# Mutating a nanobody against an HNH endonuclease

Our target is an HNH endonuclease from Hyphomonadaceae.

Target sequence: MSGSKHRNRLPHAWFQSLWTKQDGHCAICGEPMPNSRFETPHANVWKKQRPTFDHIIPKSKHGDDKIENLQLAHAICNKTKGNRL

Starting nanobody, numbered sequentially along the chain: QVQLVESGGGLVQAGGSLRLSCTASGYTVSSYRSAWYRQAPGKERELVAAIMIVGLTYYADSVKGRFTISRDNTKNTVSLQMDSLKPEDTAVYYCNARKRRLGRGTTEEFWGQGTQVTVSS

Co-folded model of the target and the binder:
């Protein structure tokens, strides 16, 4: 690979672990998250509601990437939360 | 109307324990993220511990292994058990409840009045 195209990606095993612990529910709003695009009526619902990693303490406030600082949330819930503690 | 009432603060010797409680009315604790923050004089308010709507817990590094957050849906309370207290744990502790509905920009958020914890050497 030339350049720095590799990104720091959080382990997929951590996604699975958090998903199981959260029973597929968003940590921010408490509502279910779709596990695949096919669980949504169209792509724009998927883009907003897909599960994403959310830092409990944001990186901008010196939060780390350890699983203990991570939760899963809808993309839109994560985005609108911003860098709030 | 929503109220969060904190109790359990006070003066304790280093190495001792305290249990803070936050009794909620006007909402169900299991439907909100619950958290304890603290603020010492001259310092910024910091997140100490949280229990998410989904039940995951978070602890600041400075309190891991010493503090335990829990909630009791029957009593509608959130508690912070604080063991092995140190003088640097001295602060006003605040109970917080937070919920954001799916896709909304507005957060429902409530704060208690704060309770003083003082740990003497």
């Amino acid at each position: 690979m030339s350049g720095s195209k590799h990104r720091n990606r959080l382990p997929h095993a951590w996604f699975q672990s958090l998903w199981t612990k959260q029973d597929g529910h968003c940590a921010i709003c408490g509502e279910p998250m779709p596990n695949s695009r096919f669980e949504t009526p169209h792509a724009n619902v998927w883009k907003k509601q897909r599960p994403t990693f959310d830092h409990i303490i944001p990186k901008s406030k010196h939060g780390d990437d350890k699983i203990e600082n991570l939760q899963l949330a809808h993309a839109i819930c994560n985005k609108t939360k911003g860098n709030r503690l | 109307q929503v109220q969060l009432v904190e109790s359990g603060g006070g003066l304790v010797q280093a190495g001792g324990s305290l249990r803070l409680s936050c009794t909620a009315s006007g909402y169900t604790v299991s439907s909100y993220r619950s958290a304890w923050y603290r603020q010492a004089p001259g310092k910024e308010r910091e997140l100490v511990a949280a229990i998410m709507i989904v039940g995951l817990t978070y602890y600041a590094d400075s309190v891991k292994g010493r503090f335990t957050i829990s909630r009791d849906n029957t009593k509608n309370t959130v508690s912070l058990q604080m063991d092995s207290l140190k003088p640097e744990d001295t602060a006003v502790y605040y109970c917080n409840a937070r919920k954001r509905r799916l896709g909304r920009g507005t957060t429902e958020e409530f704060w208690g009045q704060g309770t003083q914890v003082t740990v003497s050497s």

Every structure and outcome here is a computed view of the interface, and none is a laboratory measurement.

## L56->M and L102->K

We begin with two binder leucines: L56 in CDR2 rests on target K21 and Q22, and L102 in CDR3 on target C29, Q49 and H74. Introduced together, L56->M and L102->K are predicted to impair binding severely. No reliable pose emerges, perhaps because flexible chains replace compact leucines poorly. The starting design remains our template, the best design so far.

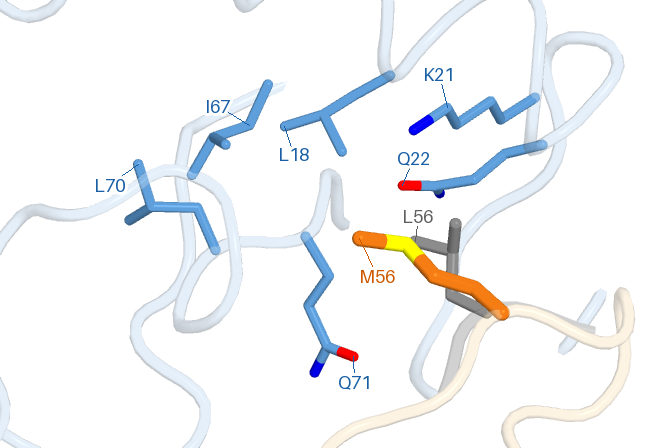
L56->M laid onto the template's pose, with the old side chain gray, the new one orange, and target residues including K21, Q22 and Q71 blue. Dashes in these pictures mark polar contacts in a single prediction; the discussion ignores those that don't recur across predictions.

## M52->F and L102->A

Binder M52 lies against target I56 and Q71. We make it aromatic and trim binder L102 to alanine. The predicted call on M52->F with L102->A: far worse. The binder can't be placed with confidence, and either crowding by the ring or lost leucine packing could be responsible.

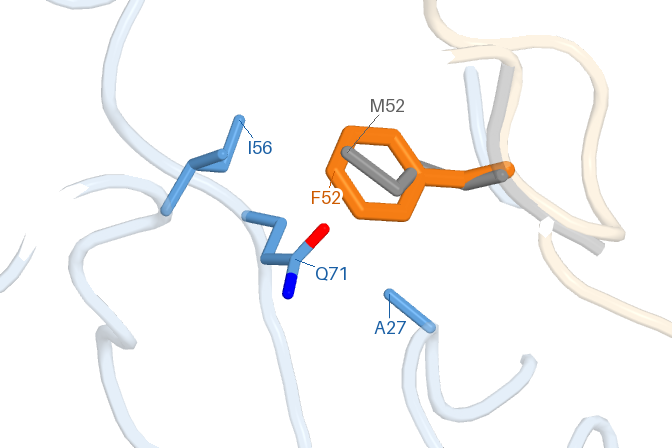
M52->F laid onto the template's pose, beside target A27, I56 and Q71.

## M52->S and L56->S

Now serine replaces both binder M52 and its neighbor L56, which touches target K21 and Q22. Engineered into the template, these mutations greatly loosen modelled binding. The pose is uncertain, plausibly because two small polar residues leave CDR2 much less surface to bury.

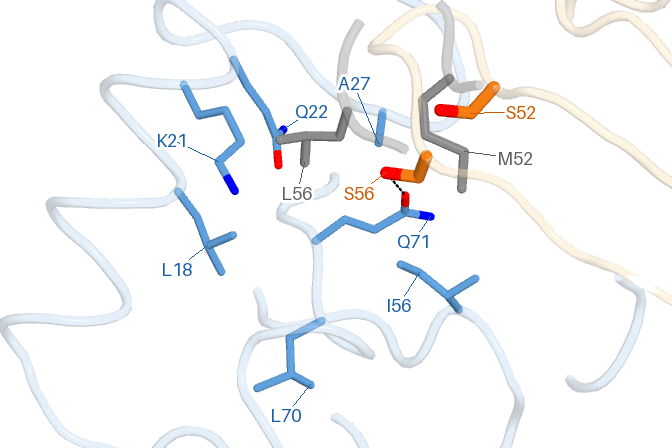
L56->S and M52->S, with target K21, Q22, I56 and Q71.

## I53->L and R100->N

Binder I53 meets target C29 and G30, while binder R100 lies on target I28 and T80, near the target's likewise positive R84. With I53->L and R100->N, predicted engagement is sharply reduced relative to the template. No dependable complex appears. Removing a like charge is apparently not enough in this pairing.

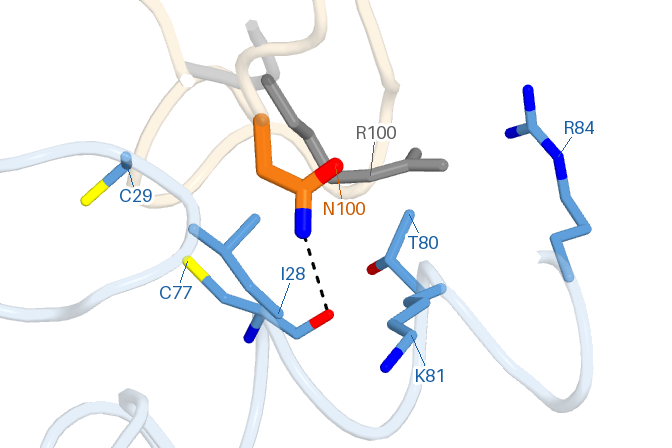
R100->N, with target I28, T80 and R84.

## R33->S and Y58->F

In the binder, R33 of CDR1 just grazes target L85, and Y58 of CDR2 covers target I56, I57 and N69. R33->S with Y58->F weakens computed binding drastically. We get no trustworthy pose, and the arginine's faint contact doesn't explain so large a loss.

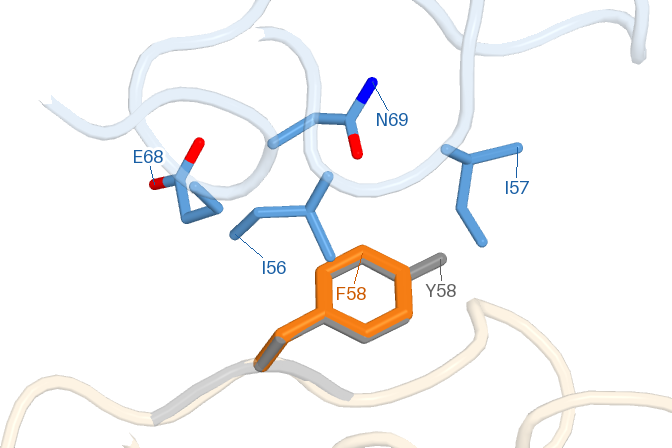
Y58->F laid onto the template's pose, beside target I56, I57 and N69.

## L56->F and R100->Y

What about rings in place of binder L56, by target K21 and Q22, and binder R100, by target I28 and T80? When introduced, L56->F and R100->Y are expected to impair binding. The placement is unresolved, and one or both rings may be too bulky.

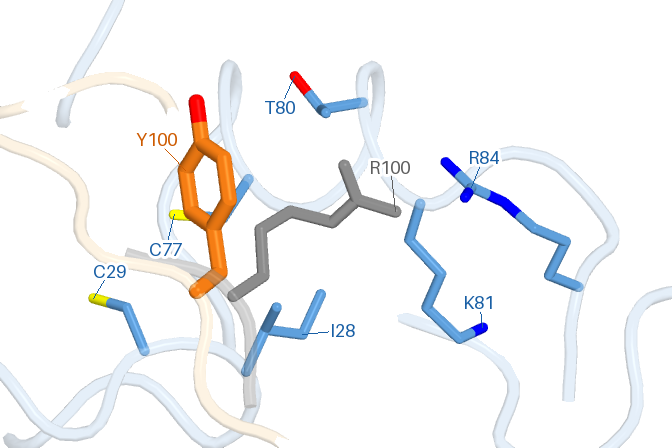
R100->Y, with target I28, T80 and R84.

## R100->V and L102->R

This variant moves a charge along CDR3, away from target I28 and T80 and onto the position facing target C29, Q49 and H74. The computed call on R100->V with L102->R: worse. There is no convincing pose. As with lysine earlier, a long cation may be a poor substitute for binder L102.

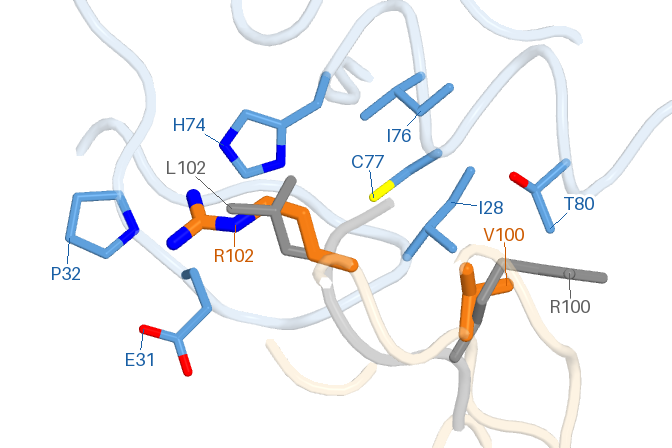
L102->R and R100->V, with target I28, E31, H74 and T80.

## M52->Y and Y58->I

Binder M52 and Y58 both touch target I56, and here the first gains a ring while the second loses one. Built into the template, M52->Y and Y58->I loosen predicted binding by a wide margin. Without a reliable pose, we can only suspect crowding at one site or lost coverage at the other.

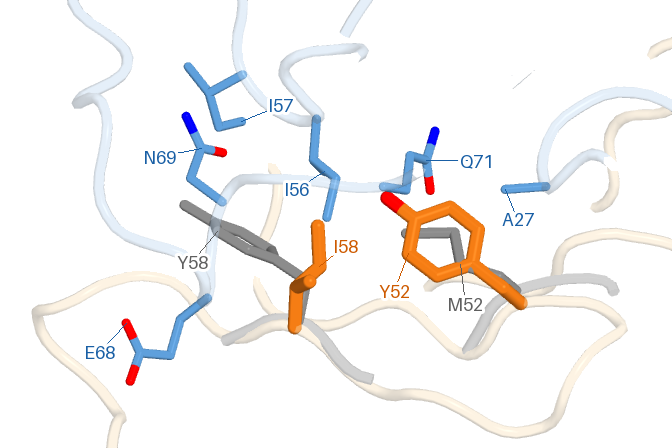
M52->Y and Y58->I laid onto the template's pose, beside target I56, I57, N69 and Q71.

## L56->I and T107->F

Next, binder L56, on target K21 and Q22, becomes isoleucine, and binder T107, a CDR3 residue that only brushes target R84, becomes phenylalanine. Modelled engagement is reduced relative to the template. The binder's position is again in doubt. Branching nearer the backbone may fit CDR2 badly, though we can't separate the mutations.

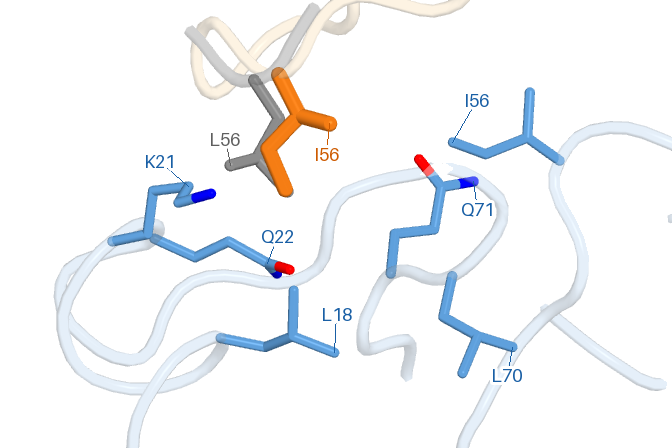
L56->I, with target K21, Q22 and Q71.

## R100->V and T107->F

Now we pair two mutations we've already met, at binder R100 and T107, both near target R84. Together, R100->V and T107->F strengthen predicted binding, and this variant becomes the template.

Binder V100 keeps the contacts with target I28 and T80 without the positive charge, and binder F107 lies against target R84. Elsewhere in the binder, R98 is no longer close to that arginine, L47 reaches target L85, and L102 reaches target E31. The likely explanation is less repulsion plus a ring that packs well against arginine. Each mutation lost with a different partner, so neither gets sole credit.

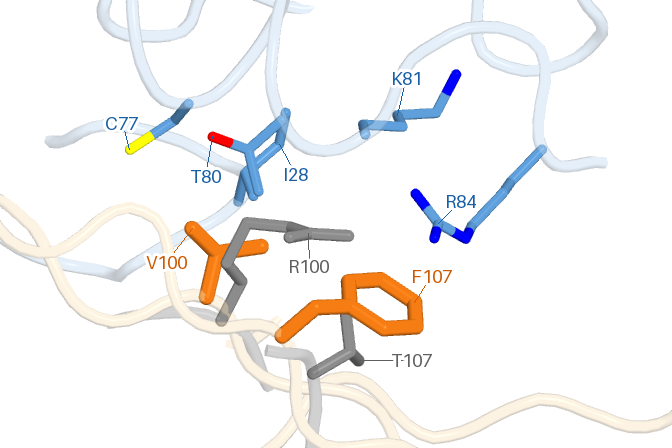
R100->V and T107->F, with target I28, T80 and R84.

## Y58->T and G105->L

In our new template, binder Y58 rests on target I56 and I57, and binder G105 skims target T80. Introducing Y58->T and G105->L is predicted to impair binding heavily. No credible pose results. Threonine may be too small to cover the isoleucines, or CDR3 may need its flexible glycine.

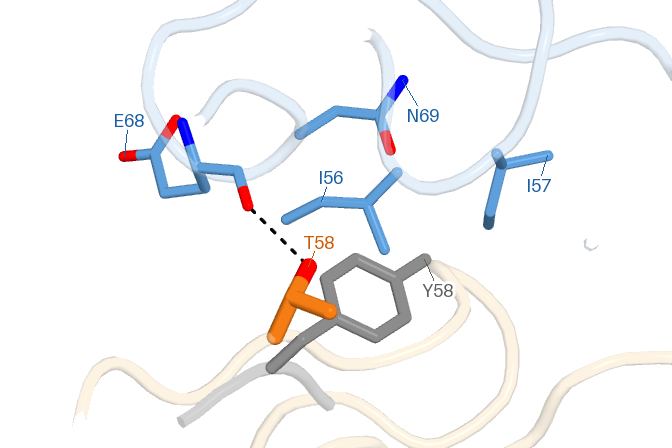
Y58->T, with target I56, I57 and N69.

## S31->T and Y58->F

Binder S31, in CDR1, has no consistent target contact, while binder Y58 sits on the target's isoleucine pair. The predicted call on S31->T with Y58->F: better. We carry both forward in the template.

Binder T31 still has no steady partner, but F58 touches target N69 as well as target I56 and I57. A ring without the hydroxyl may settle better on this largely nonpolar patch. Remember, though, that Y58->F lost alongside R33->S on the earlier template, so context seems to matter, and T31 could contribute indirectly.

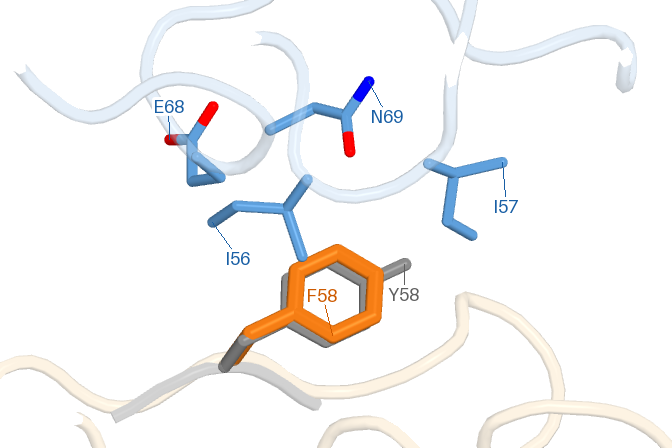
Y58->F, with target I56, I57 and N69.

## F58->I and R98->Q

We now change that phenylalanine along with binder R98, which hydrogen-bonds to the backbone of target L85. Engineered into the template, F58->I and R98->Q greatly loosen computed binding. Yet both new residues keep their predecessors' contacts, and binder D61 is no longer near the like charge of target D64. The contacts don't explain this result.

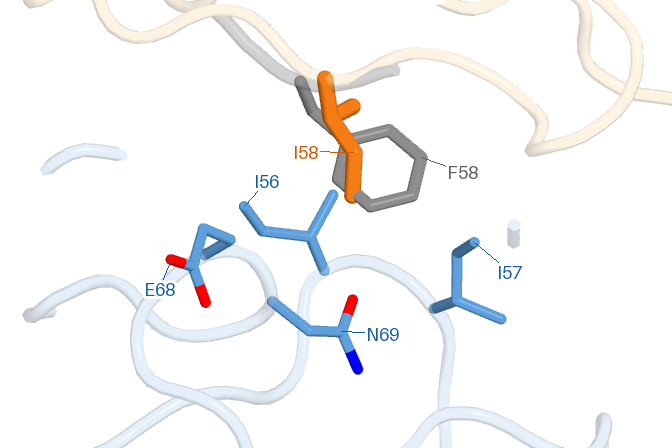
F58->I, with target I56, I57 and N69.

## F58->L and L102->T

Binder F58 covers target I56, I57 and N69, and binder L102 now sits against target E31, Q49 and H74. With F58->L and L102->T, expected engagement falls far below the template's. No pose is well supported, possibly because two separate patches lose packing at once.

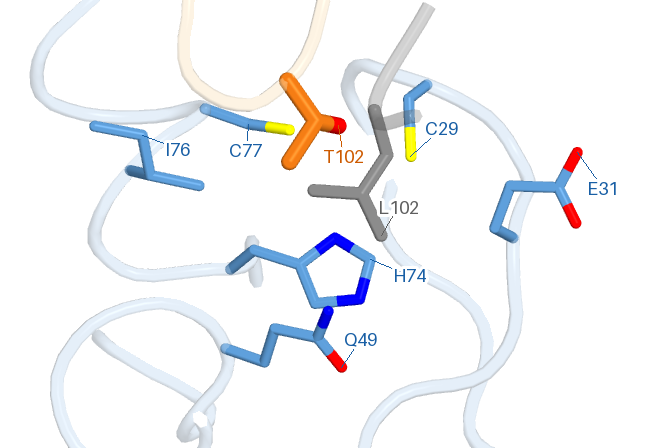
L102->T laid onto the template's pose, beside target E31, Q49 and H74.

## I53->T and L102->S

Here hydroxyl-bearing residues replace binder I53, on target C29 and G30, and binder L102. I53->T with L102->S weakens predicted binding. The binder adopts a different pose, where its T53 packs against and hydrogen-bonds to target D23, and its S102 has no lasting contact. The new hydrogen bonds apparently don't repay the lost packing.

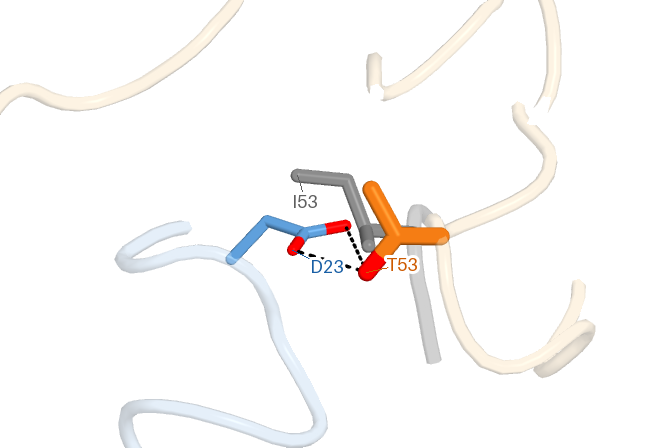
I53->T beside target D23, with the old binder laid onto the new pose.

## R33->N and F58->L

We return to binder R33, at the edge of target L85, and binder F58, on target I56, I57 and N69. Once introduced, R33->N and F58->L badly impair modelled binding.

Binder N33 hydrogen-bonds to the backbone of target A27 and I28, and binder L47 gains target I57. However, binder L58 misses target N69, and binder M52 loses target I56. Thinner CDR2 packing may outweigh the gains, or R33 may have a role its contacts don't reveal.

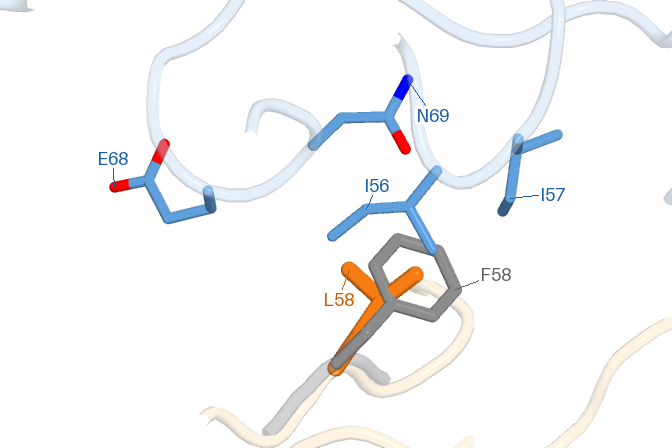
F58->L, with target I56, I57 and N69.

## V100->S and L102->D

Binder V100 touches target I28 and T80, and binder L102 touches target E31, Q49 and H74. The computed call on V100->S with L102->D: far worse. In the binder, S100 only grazes target I28 and C29, and D102 has no stable partner, although F107 picks up target K81. Lost nonpolar contact is the likely cause, and target E31 may also repel the aspartate.

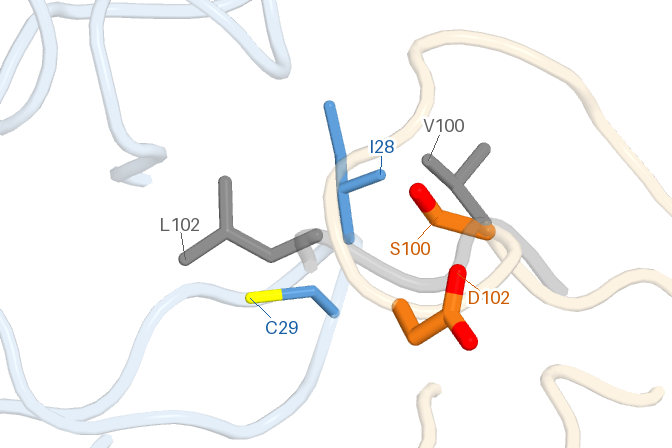
L102->D and V100->S near target I28 and C29, with the old binder laid onto the new pose.

## I53->A and F107->L

This variant shrinks binder I53, on target C29 and G30, and binder F107, on target R84. Placed in the template, I53->A and F107->L loosen predicted binding dramatically. Binder L107 still meets target R84, and binder G105 gains a backbone hydrogen bond to target T80, but binder A53 hardly reaches target A27 and G30. That gap is a plausible cause, though losing the ring may matter too.

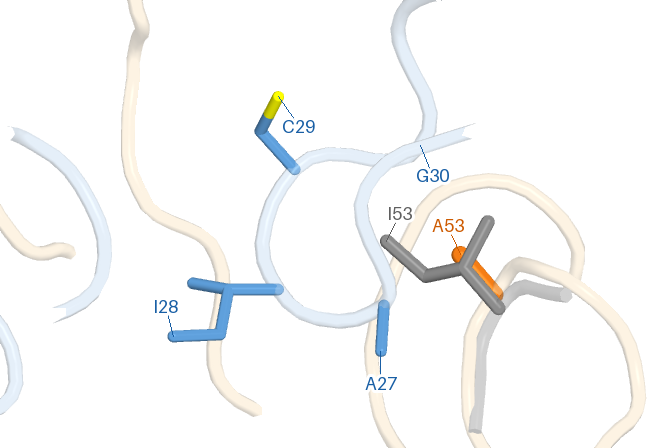
I53->A, with target A27, C29 and G30.

## L56->S and L102->I

In this template, binder L56 leans on target Q71, and binder L102 on target E31, Q49 and H74. L56->S with L102->I greatly weakens expected binding. Binder S56 makes no persistent contact, while binder I102 touches target C29, Q49, H74, I76 and C77. That points toward the serine, without clearing the isoleucine.

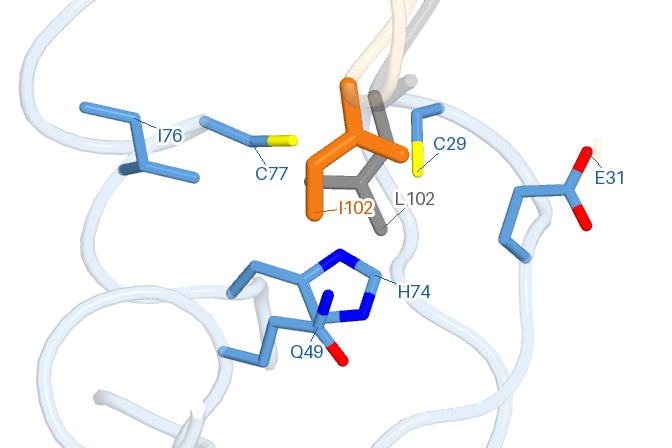
L102->I, with target C29, Q49, H74, I76 and C77.

## S31->T, Y58->F, R100->V and T107->F together

Our best design carries these four mutations. It is predicted to be far better than the start, with moderate confidence in its modelled interface.

Final sequence: QVQLVESGGGLVQAGGSLRLSCTASGYTVSTYRSAWYRQAPGKERELVAAIMIVGLTFYADSVKGRFTISRDNTKNTVSLQMDSLKPEDTAVYYCNARKVRLGRGTFEEFWGQGTQVTVSS

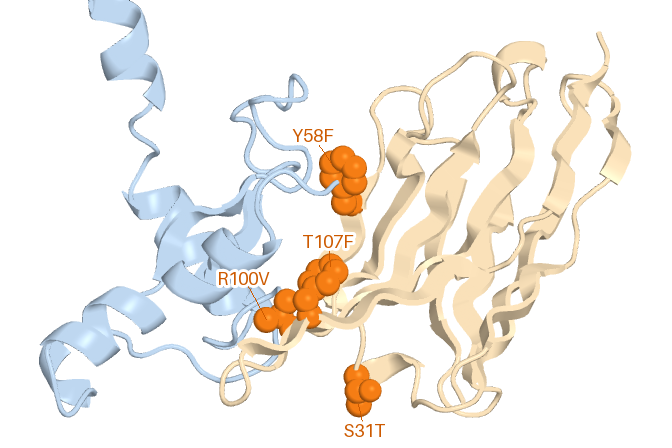
The whole final complex, with the target pale blue, the binder pale orange, and the side chains from S31->T, Y58->F, R100->V and T107->F as orange spheres.

So what does this target want? The predictions favor a nonpolar CDR2 with closely fitted shapes. Binder M52 lies on target I56 and Q71, binder I53 on target C29 and G30, and binder V54 on target Q22, H25 and A27. Binder L56 meets target Q71, and an aromatic ring at binder position 58 covers target I56, I57 and N69.

In the binder's CDR3, they favor a compact nonpolar residue at 100 for target I28 and T80, leucine at 102 for target E31, Q49 and H74, and a ring at 107 against target R84. Binder Y37 and R98 hydrogen-bond to the backbone of target L85 in both the starting and final designs.

The predictions argue against small or polar replacements at binder positions 52, 53, 56 and 102, against charge at 102, and against adding a ring at 52 or removing the one at 58. They also suggest limiting positive charge near target R84. Because the mutations all come in pairs, each preference is an inference, but the pattern favors preserving nonpolar packing over trading it for new hydrogen bonds.